A leucine on an exposed strand stood at the centre of this site, with binder side chains from two strands and a helix gathered around it. It belonged to the target, a Calx-beta domain of human adhesion G-protein coupled receptor V1.

Target sequence: PVRFLQSIYLVPEEDHILIIPVVRGKDNNGNLIGSDEYEVSISYAVTTGNSTAHAQQNLDFIDLQPNTTVVFPPFIHESHLKFQIVDDTIPEIAESFHIML

Starting minibinder: GSRSLNTAALTYNIDDDGRTQTFNLVEKKPGPEVTVYIAKDIADGLRAIRDDYAEYVEENGLDDDEYDAALAALAALIEEEEQ

Modelled complex:
């Protein structure tokens, strides 16, 4: 199964790139589950957060993956999602967004 | 400066660049979903995480010492950031 290594990220609102690891094919002990001989391509969804203050795509963050996909080449078990965090708002309460694999 | 807290209720880490903080909470362990919080003031971000988690715990009827411990750990982190 494809999964994240953390459930929550908290980042400052400033111009930088957030890098989120995504892993496939290993259990919590690092044991291979299934075959890793083939490329895997996963489409993910980016949605608004559960809080009243939603981060807005292309205003507060920018998804840097083409076609909202993450690719694991053959034999590669870790890939990365990259999001540009944008510093362009007056300080308010925190904003959030979700990524679903 | 890297700092971490690892308990059964809360895993908390600051990455090497000092910008990204990561959390694993009871019942919100790593899986196919992640939530990203963006805040100019880290204390505001921690409060948003605590508030969302408290709501999740209440809405799902979770009643165990682990959830109370996770909320207490979040409260301590918030207090540390404010003072």
């Amino acid at each position: 199964p494809v999964r994240f290594l953390q459930s929550i990220y908290l980042v400052p609102e400033e111009d930088h790139i957030l890098i989120i690891p995504v892993v496939r094919g290993k259990d919590n002990n690092g044991n291979l589950i299934g075959s890793d001989e083939y490329e895997v391509s996963i489409s993910y969804a980016v949605t608004t957060g559960n809080s009243t203050a939603h981060a807005q795509q292309n205003l507060d963050f920018i998804d840097l993956q083409p076609n909202t996909t993450v690719v694991f080449p053959p034999f590669i078990h870790e890939s990365h999602l990259k999001f540009q965090i944008v510093d362009d708002t007056i300080p308010e309460i925190a904003e959030s967004f979700h990524i679903m694999l | 400066g890297s700092r971490s807290l690892n308990t059964a209720a809360l895993t908390y880490n600051i990455d090497d660049d000092g910008r990204t903080q990561t959390f694993n909470l009871v019942e919100k362990k790593p899986g196919p979903e992640v939530t990203v919080y963006i805040a100019k003031d880290i204390a505001d971000g921690l409060r948003a995480i605590r508030d969302d988690y408290a709501e999740y715990v209440e809405e799902n009827g979770l009643d165990d010492d682990e959830y109370d411990a996770a909320l207490a750990a979040l409260a301590a982190l918030i207090e540390e950031e404010e003072q």

Every structure and binding judgment here came from computation, not experiment.

Binder residues 33 to 39 lay between two target strands, making backbone hydrogen bonds along Ser7 to Glu13 and Glu95 to Ile99. Binder residues 20 to 25 formed another strand beside target Ile8 and that central leucine, Leu10.

Step 1 made the binder swaps F23L, P32E, V34A and I38V, where Val34 had touched target Phe4 and Ile99, and Ile38 target Phe97. This sequence was predicted to bind about as tightly as the start. Binder Val38 traded target Phe97 for Val11, perhaps offsetting its smaller size.

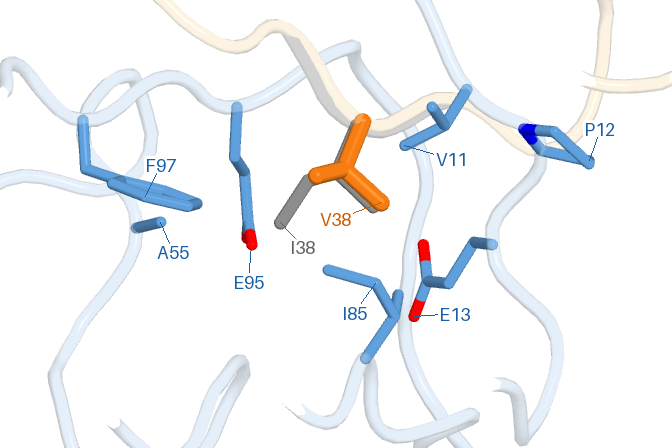
I38V near target Val11, Ile85 and Phe97, with the old side chain gray, the new one orange and target residues blue. These views use one predicted model apiece and draw its polar contacts as dashes; a bond that most other predictions lack is treated as absent in the text.

Step 2 tried T20E, Q21R, V34Y and A48V. Binder Thr20 had rested against target Tyr9 and Val11, and Gln21 had paired with target Leu10. Next to the best design so far, the variant bound worse in the model. Binder Tyr34 reached target Ile20, but binder positions 19 and 21 lost their contacts, suggesting that added bulk or charge displaced their strand.

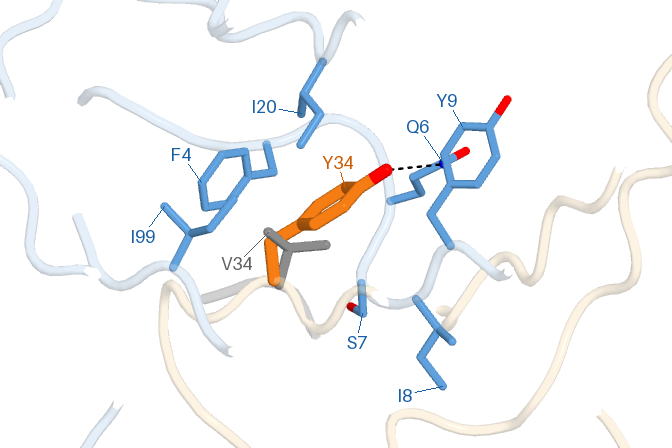
V34Y among target Phe4, Gln6, Tyr9 and Ile20.

Step 3 combined P32E, Y37F, I38V and E66A. Binder Tyr37 had lain against target Ile8, Leu10 and Ser96. No real effect on affinity was expected. Phenylalanine kept those contacts, so the hydroxyl seemed dispensable.

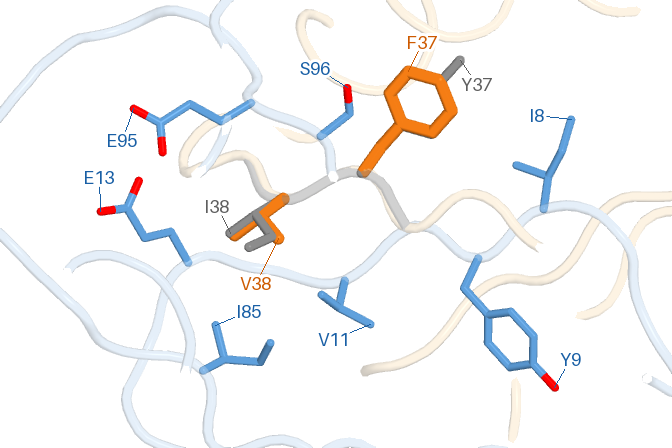
I38V and Y37F beside target Ile8, Ile85 and Ser96.

Step 4 made K29P and D44E, at residues that had grazed target Ser7 and Glu92, respectively. Predicted binding was essentially unchanged. Both replacements stayed peripheral, and the starting design remained the best so far.

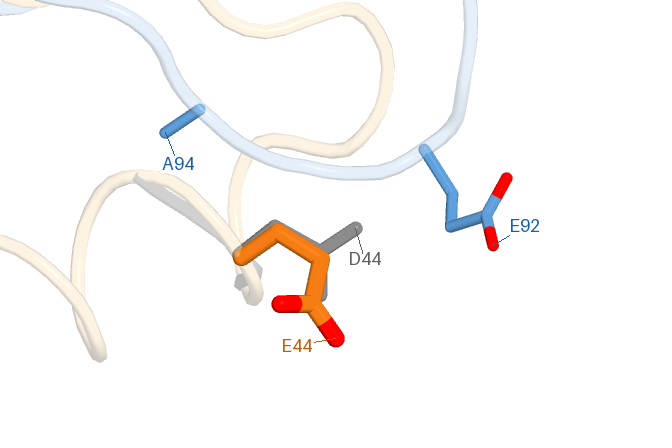
D44E near target Glu92 and Ala94.

Step 5 brought together F23L, K29P, E33T and Y37W. Binder Phe23 and Tyr37 had both touched target Ile8 and Leu10, and Glu33 target Met100. With these swaps, binding was expected to be slightly better, and all were carried forward. Binder Trp37 left target Ile8 but added Ala94 and Glu95. Its larger ring may have bridged the target strands more fully, though no variant isolated it.

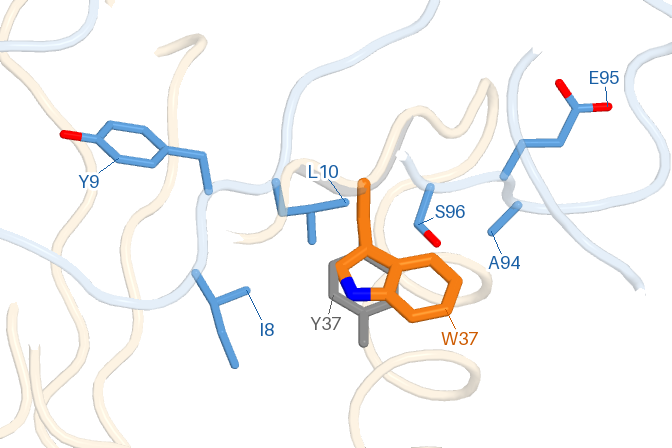
Y37W among target Leu10, Ala94, Glu95 and Ser96.

Step 6 paired K40R with A75D, which lay outside the interface. Binder Lys40 had touched target Glu13 and Pro91 and formed a salt bridge with Asp87. Computationally, the pair appeared neutral. Arginine kept that bridge, as suited a swap that preserved charge.

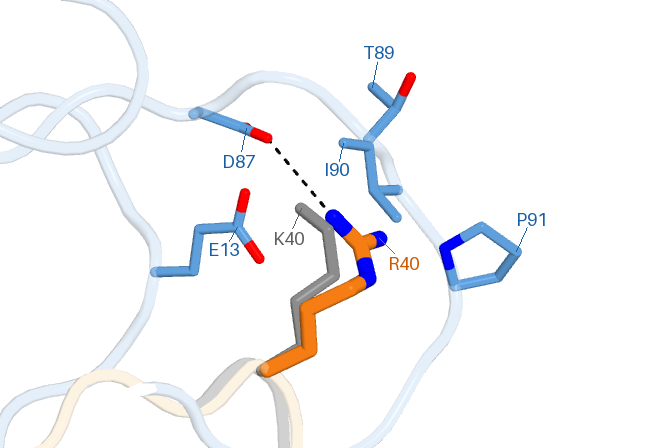
K40R beside target Glu13, Asp87 and Pro91.

Step 7 tried K28I, T33E, K40R and E66K. The backbone of binder Lys28 had bonded to target Ser7, while Thr33 had brushed target Met100. Modelled binding was about as tight as before. Binder Glu33 bonded to target His98, and Arg40 added a salt bridge to target Glu13. Such polar links may barely repay the cost of shedding water.

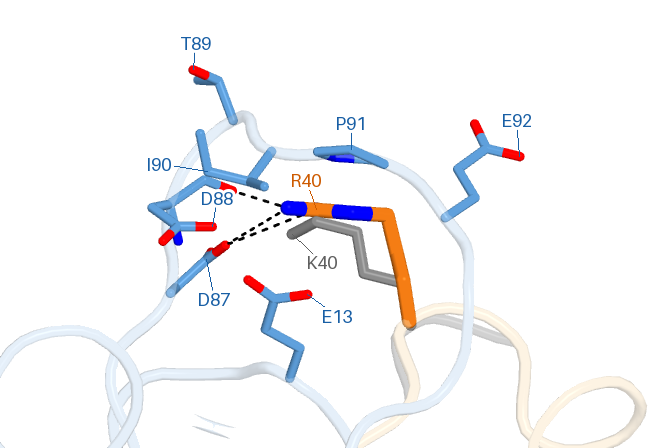
K40R with target Glu13, Asp87 and Asp88.

Step 8 made T22Q, P32F, V36I and A48S. Binder Val36 had nestled among target Tyr9, Leu18 and Phe97. Against the best design so far, the variant was predicted to bind equally well. Isoleucine also reached target Ile20 and Ile99, so this hydrophobic patch apparently had room for it.

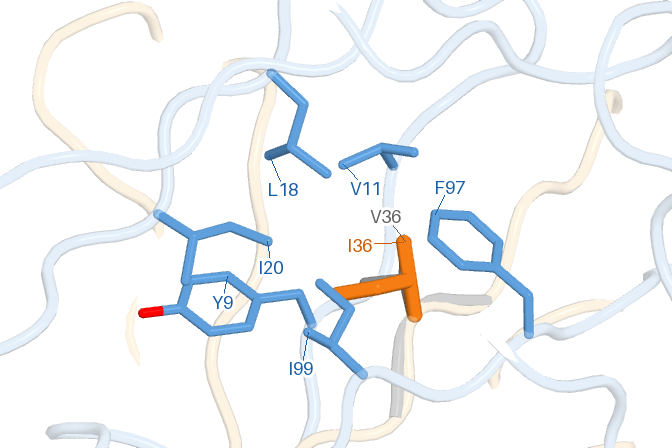
V36I among target Leu18, Ile20, Phe97 and Ile99.

Step 9 combined K40R and D44E, replacing the lysine paired with target Asp87 and the aspartate skimming target Ala94. The computed effect on affinity was negligible, and the step 5 design stood. Binder Glu44 met target Ile93 and bonded to the Ala94 backbone, again suggesting that extra polar links offered little.

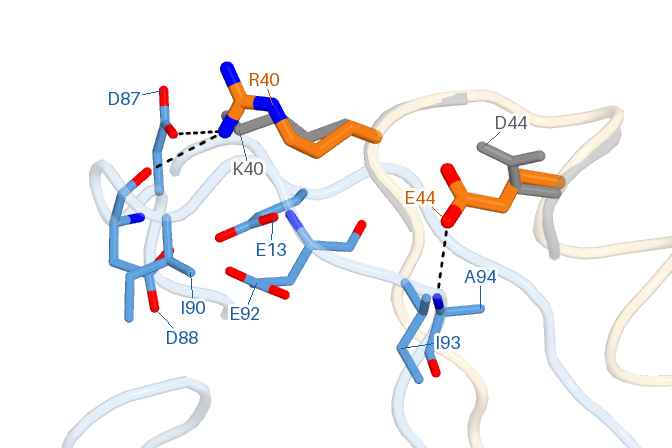
K40R and D44E near target Asp87, Ile93 and Ala94.

Step 10 introduced Q21S, L23Q and T35Y, whose original residues had contacted target Leu10, Ile8 and His98, respectively. Predicted binding was impaired. Binder Tyr35 kept its backbone pairing, but Ser21 and Gln23 lost theirs, and Arg19 let go. Replacing a hydrophobic contact with a polar group may have helped that strand slip.

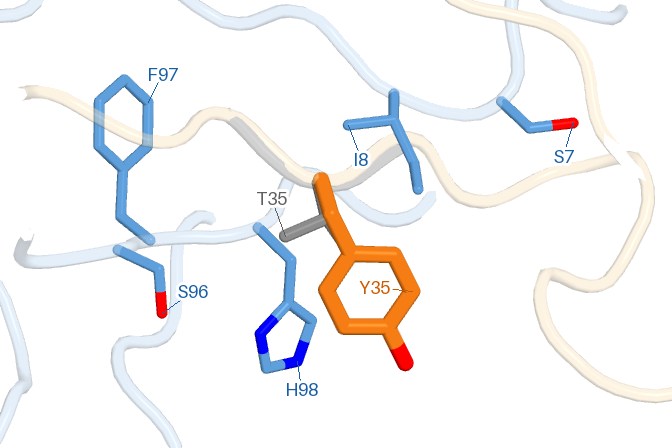
T35Y beside target Ser7 and His98.

Step 11 made T22R, L23F, P32F and G45W. Binder Thr22 had touched target Gln6 and Tyr9, and Gly45 had just reached target Leu10 and Ala94. Binding was expected to be far poorer. Binder Trp45 pressed against the latter pair, while contacts shifted along binder residues 19 to 23. Crowding beneath the helix was a plausible but unproven cause.

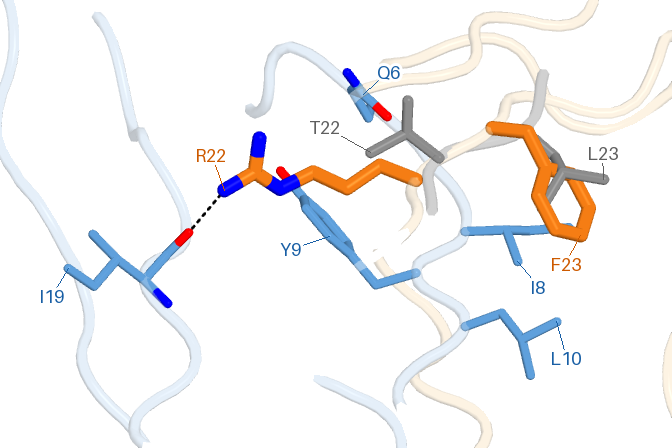
L23F and T22R near target Gln6, Ile8 and Ile19.

Step 12 tried V26A, K40R and I42P. Binder Val26 had made no lasting contact, and Ile42 had touched target Leu10 and Pro12. The swaps appeared to boost predicted binding slightly and were kept. Binder Arg40 bridged target Glu13 and Asp87, Leu25 regained target Ile8, and Pro42 only grazed target Leu10. Since earlier variants containing K40R had been neutral, arginine alone was an unlikely explanation.

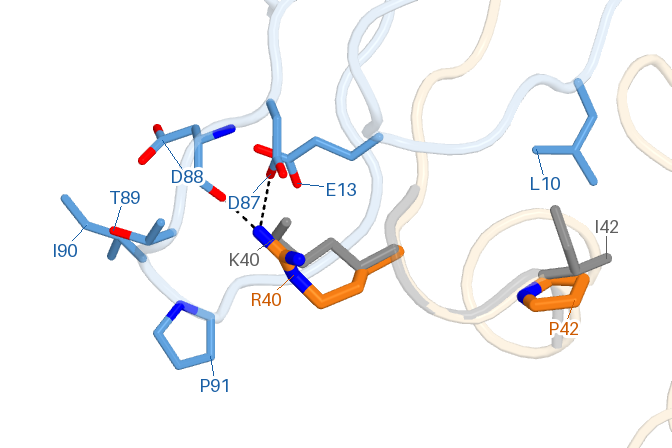
K40R and I42P with target Leu10, Glu13 and Asp87.

Step 13 combined T20V, L23Q, N24S and A39W. Binder Asn24 had bonded to target Gln6 and Ser7, and Ala39 had paired with target Val11 and Glu13 beside Ala94. This sequence was predicted to bind far more loosely. No reliable arrangement of the complex emerged, so a clash from tryptophan could only be conjectured.

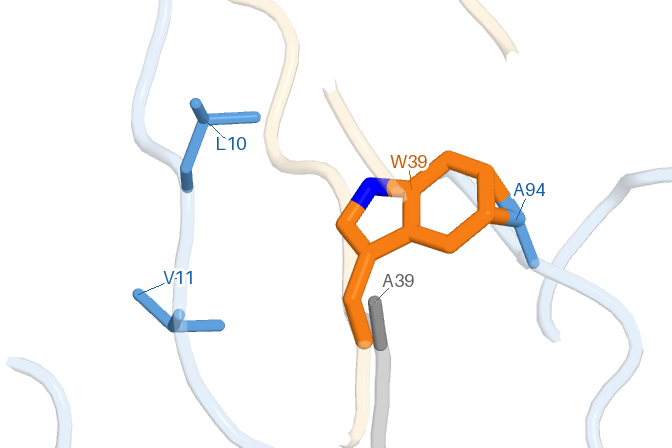
A39W with target Leu10, Val11 and Ala94.

Step 14 made P30L, T35L, A39V and A48M. Binder Pro30 had rested on target Leu5 and Gln6, and Thr35 had hydrogen-bonded to target His98. Compared with the best design so far, modelled binding was worse. Binder Leu35 lacked the hydroxyl for that bond, Leu30 left target Leu5, and Ile49 left target Leu10. Any of these losses could have contributed.

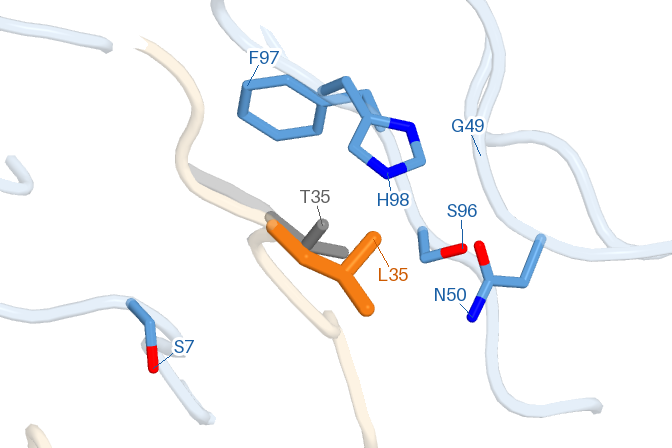
T35L near target Asn50 and His98.

Step 15 paired Q21R with K28I. Binder Gln21 had lain against target Leu10 and paired with its backbone, while Lys28 had bonded to target Ser7. The predicted effect on affinity was beneficial, and both swaps were retained. The contacts stayed the same and did not explain the gain.

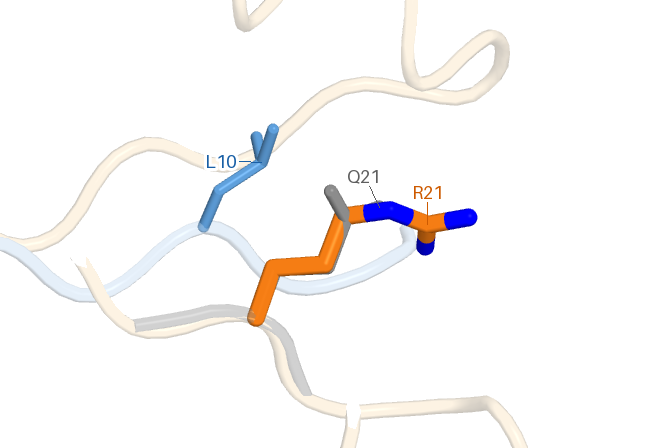
Q21R beside target Leu10.

Step 16 tried L23F, W37Y and I38T. Binder Trp37 had spanned target Leu10 and Ala94, and Ile38 had touched target Glu13, Asp60, Ile85 and Phe97. In predicted binding, the variant was impaired. Binder Thr38 kept only target Ile85 of that group, and Tyr37 no longer reached target Ala94, so reduced hydrophobic burial was a likely cause.

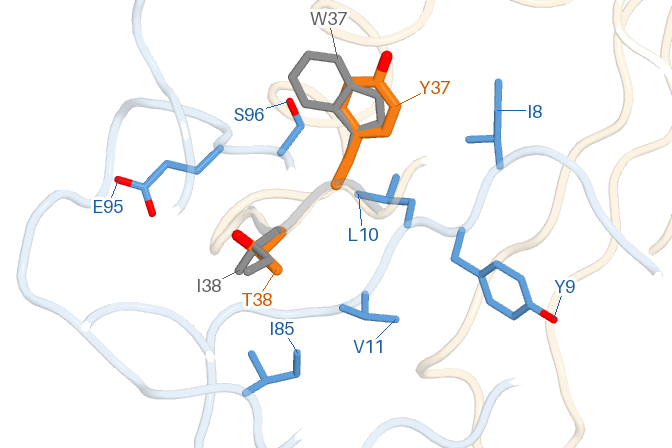
W37Y and I38T among target Leu10, Ile85 and Ser96.

The overall best design came from step 15 and was predicted to bind far better than the start. It carried Q21R, F23L, V26A, K28I, K29P, E33T, Y37W, K40R and I42P.

Final sequence: GSRSLNTAALTYNIDDDGRTRTLNLAEIPPGPTVTVWIARDPADGLRAIRDDYAEYVEENGLDDDEYDAALAALAALIEEEEQ

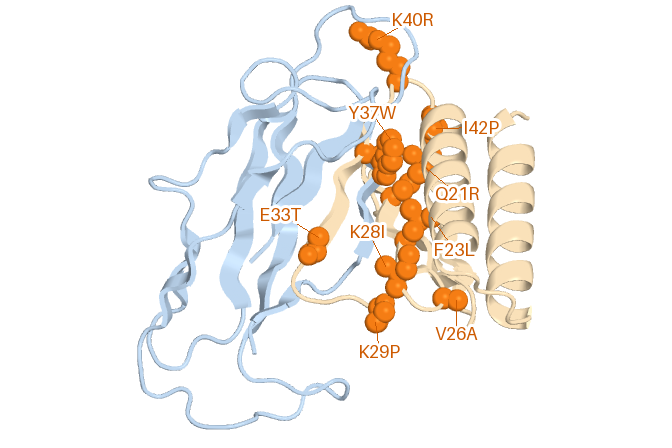
The final complex, with the target pale blue, the binder pale orange and side chains changed from the start as orange spheres.

The predictions favored a binder strand paired to the target along both edges, with modest hydrophobic side chains at 34, 36 and 38. They also favored binder Thr35 beside target His98, an aromatic ring at 37 (tryptophan in the best design) and a small residue at 39. Positive side chains at binder positions 19 and 40 suited target Glu14, Glu13 and Asp87, while binder Arg21, Leu23, Leu25, Leu46 and Ile49 covered target Ile8 and Leu10.

Because swaps came in groups, the warnings were tentative. The predictions disfavored variants with bulky residues at binder positions 34, 35, 39 or 45, polar residues at 23 or 38, or changes that pulled the strand at 20 to 25 out of place.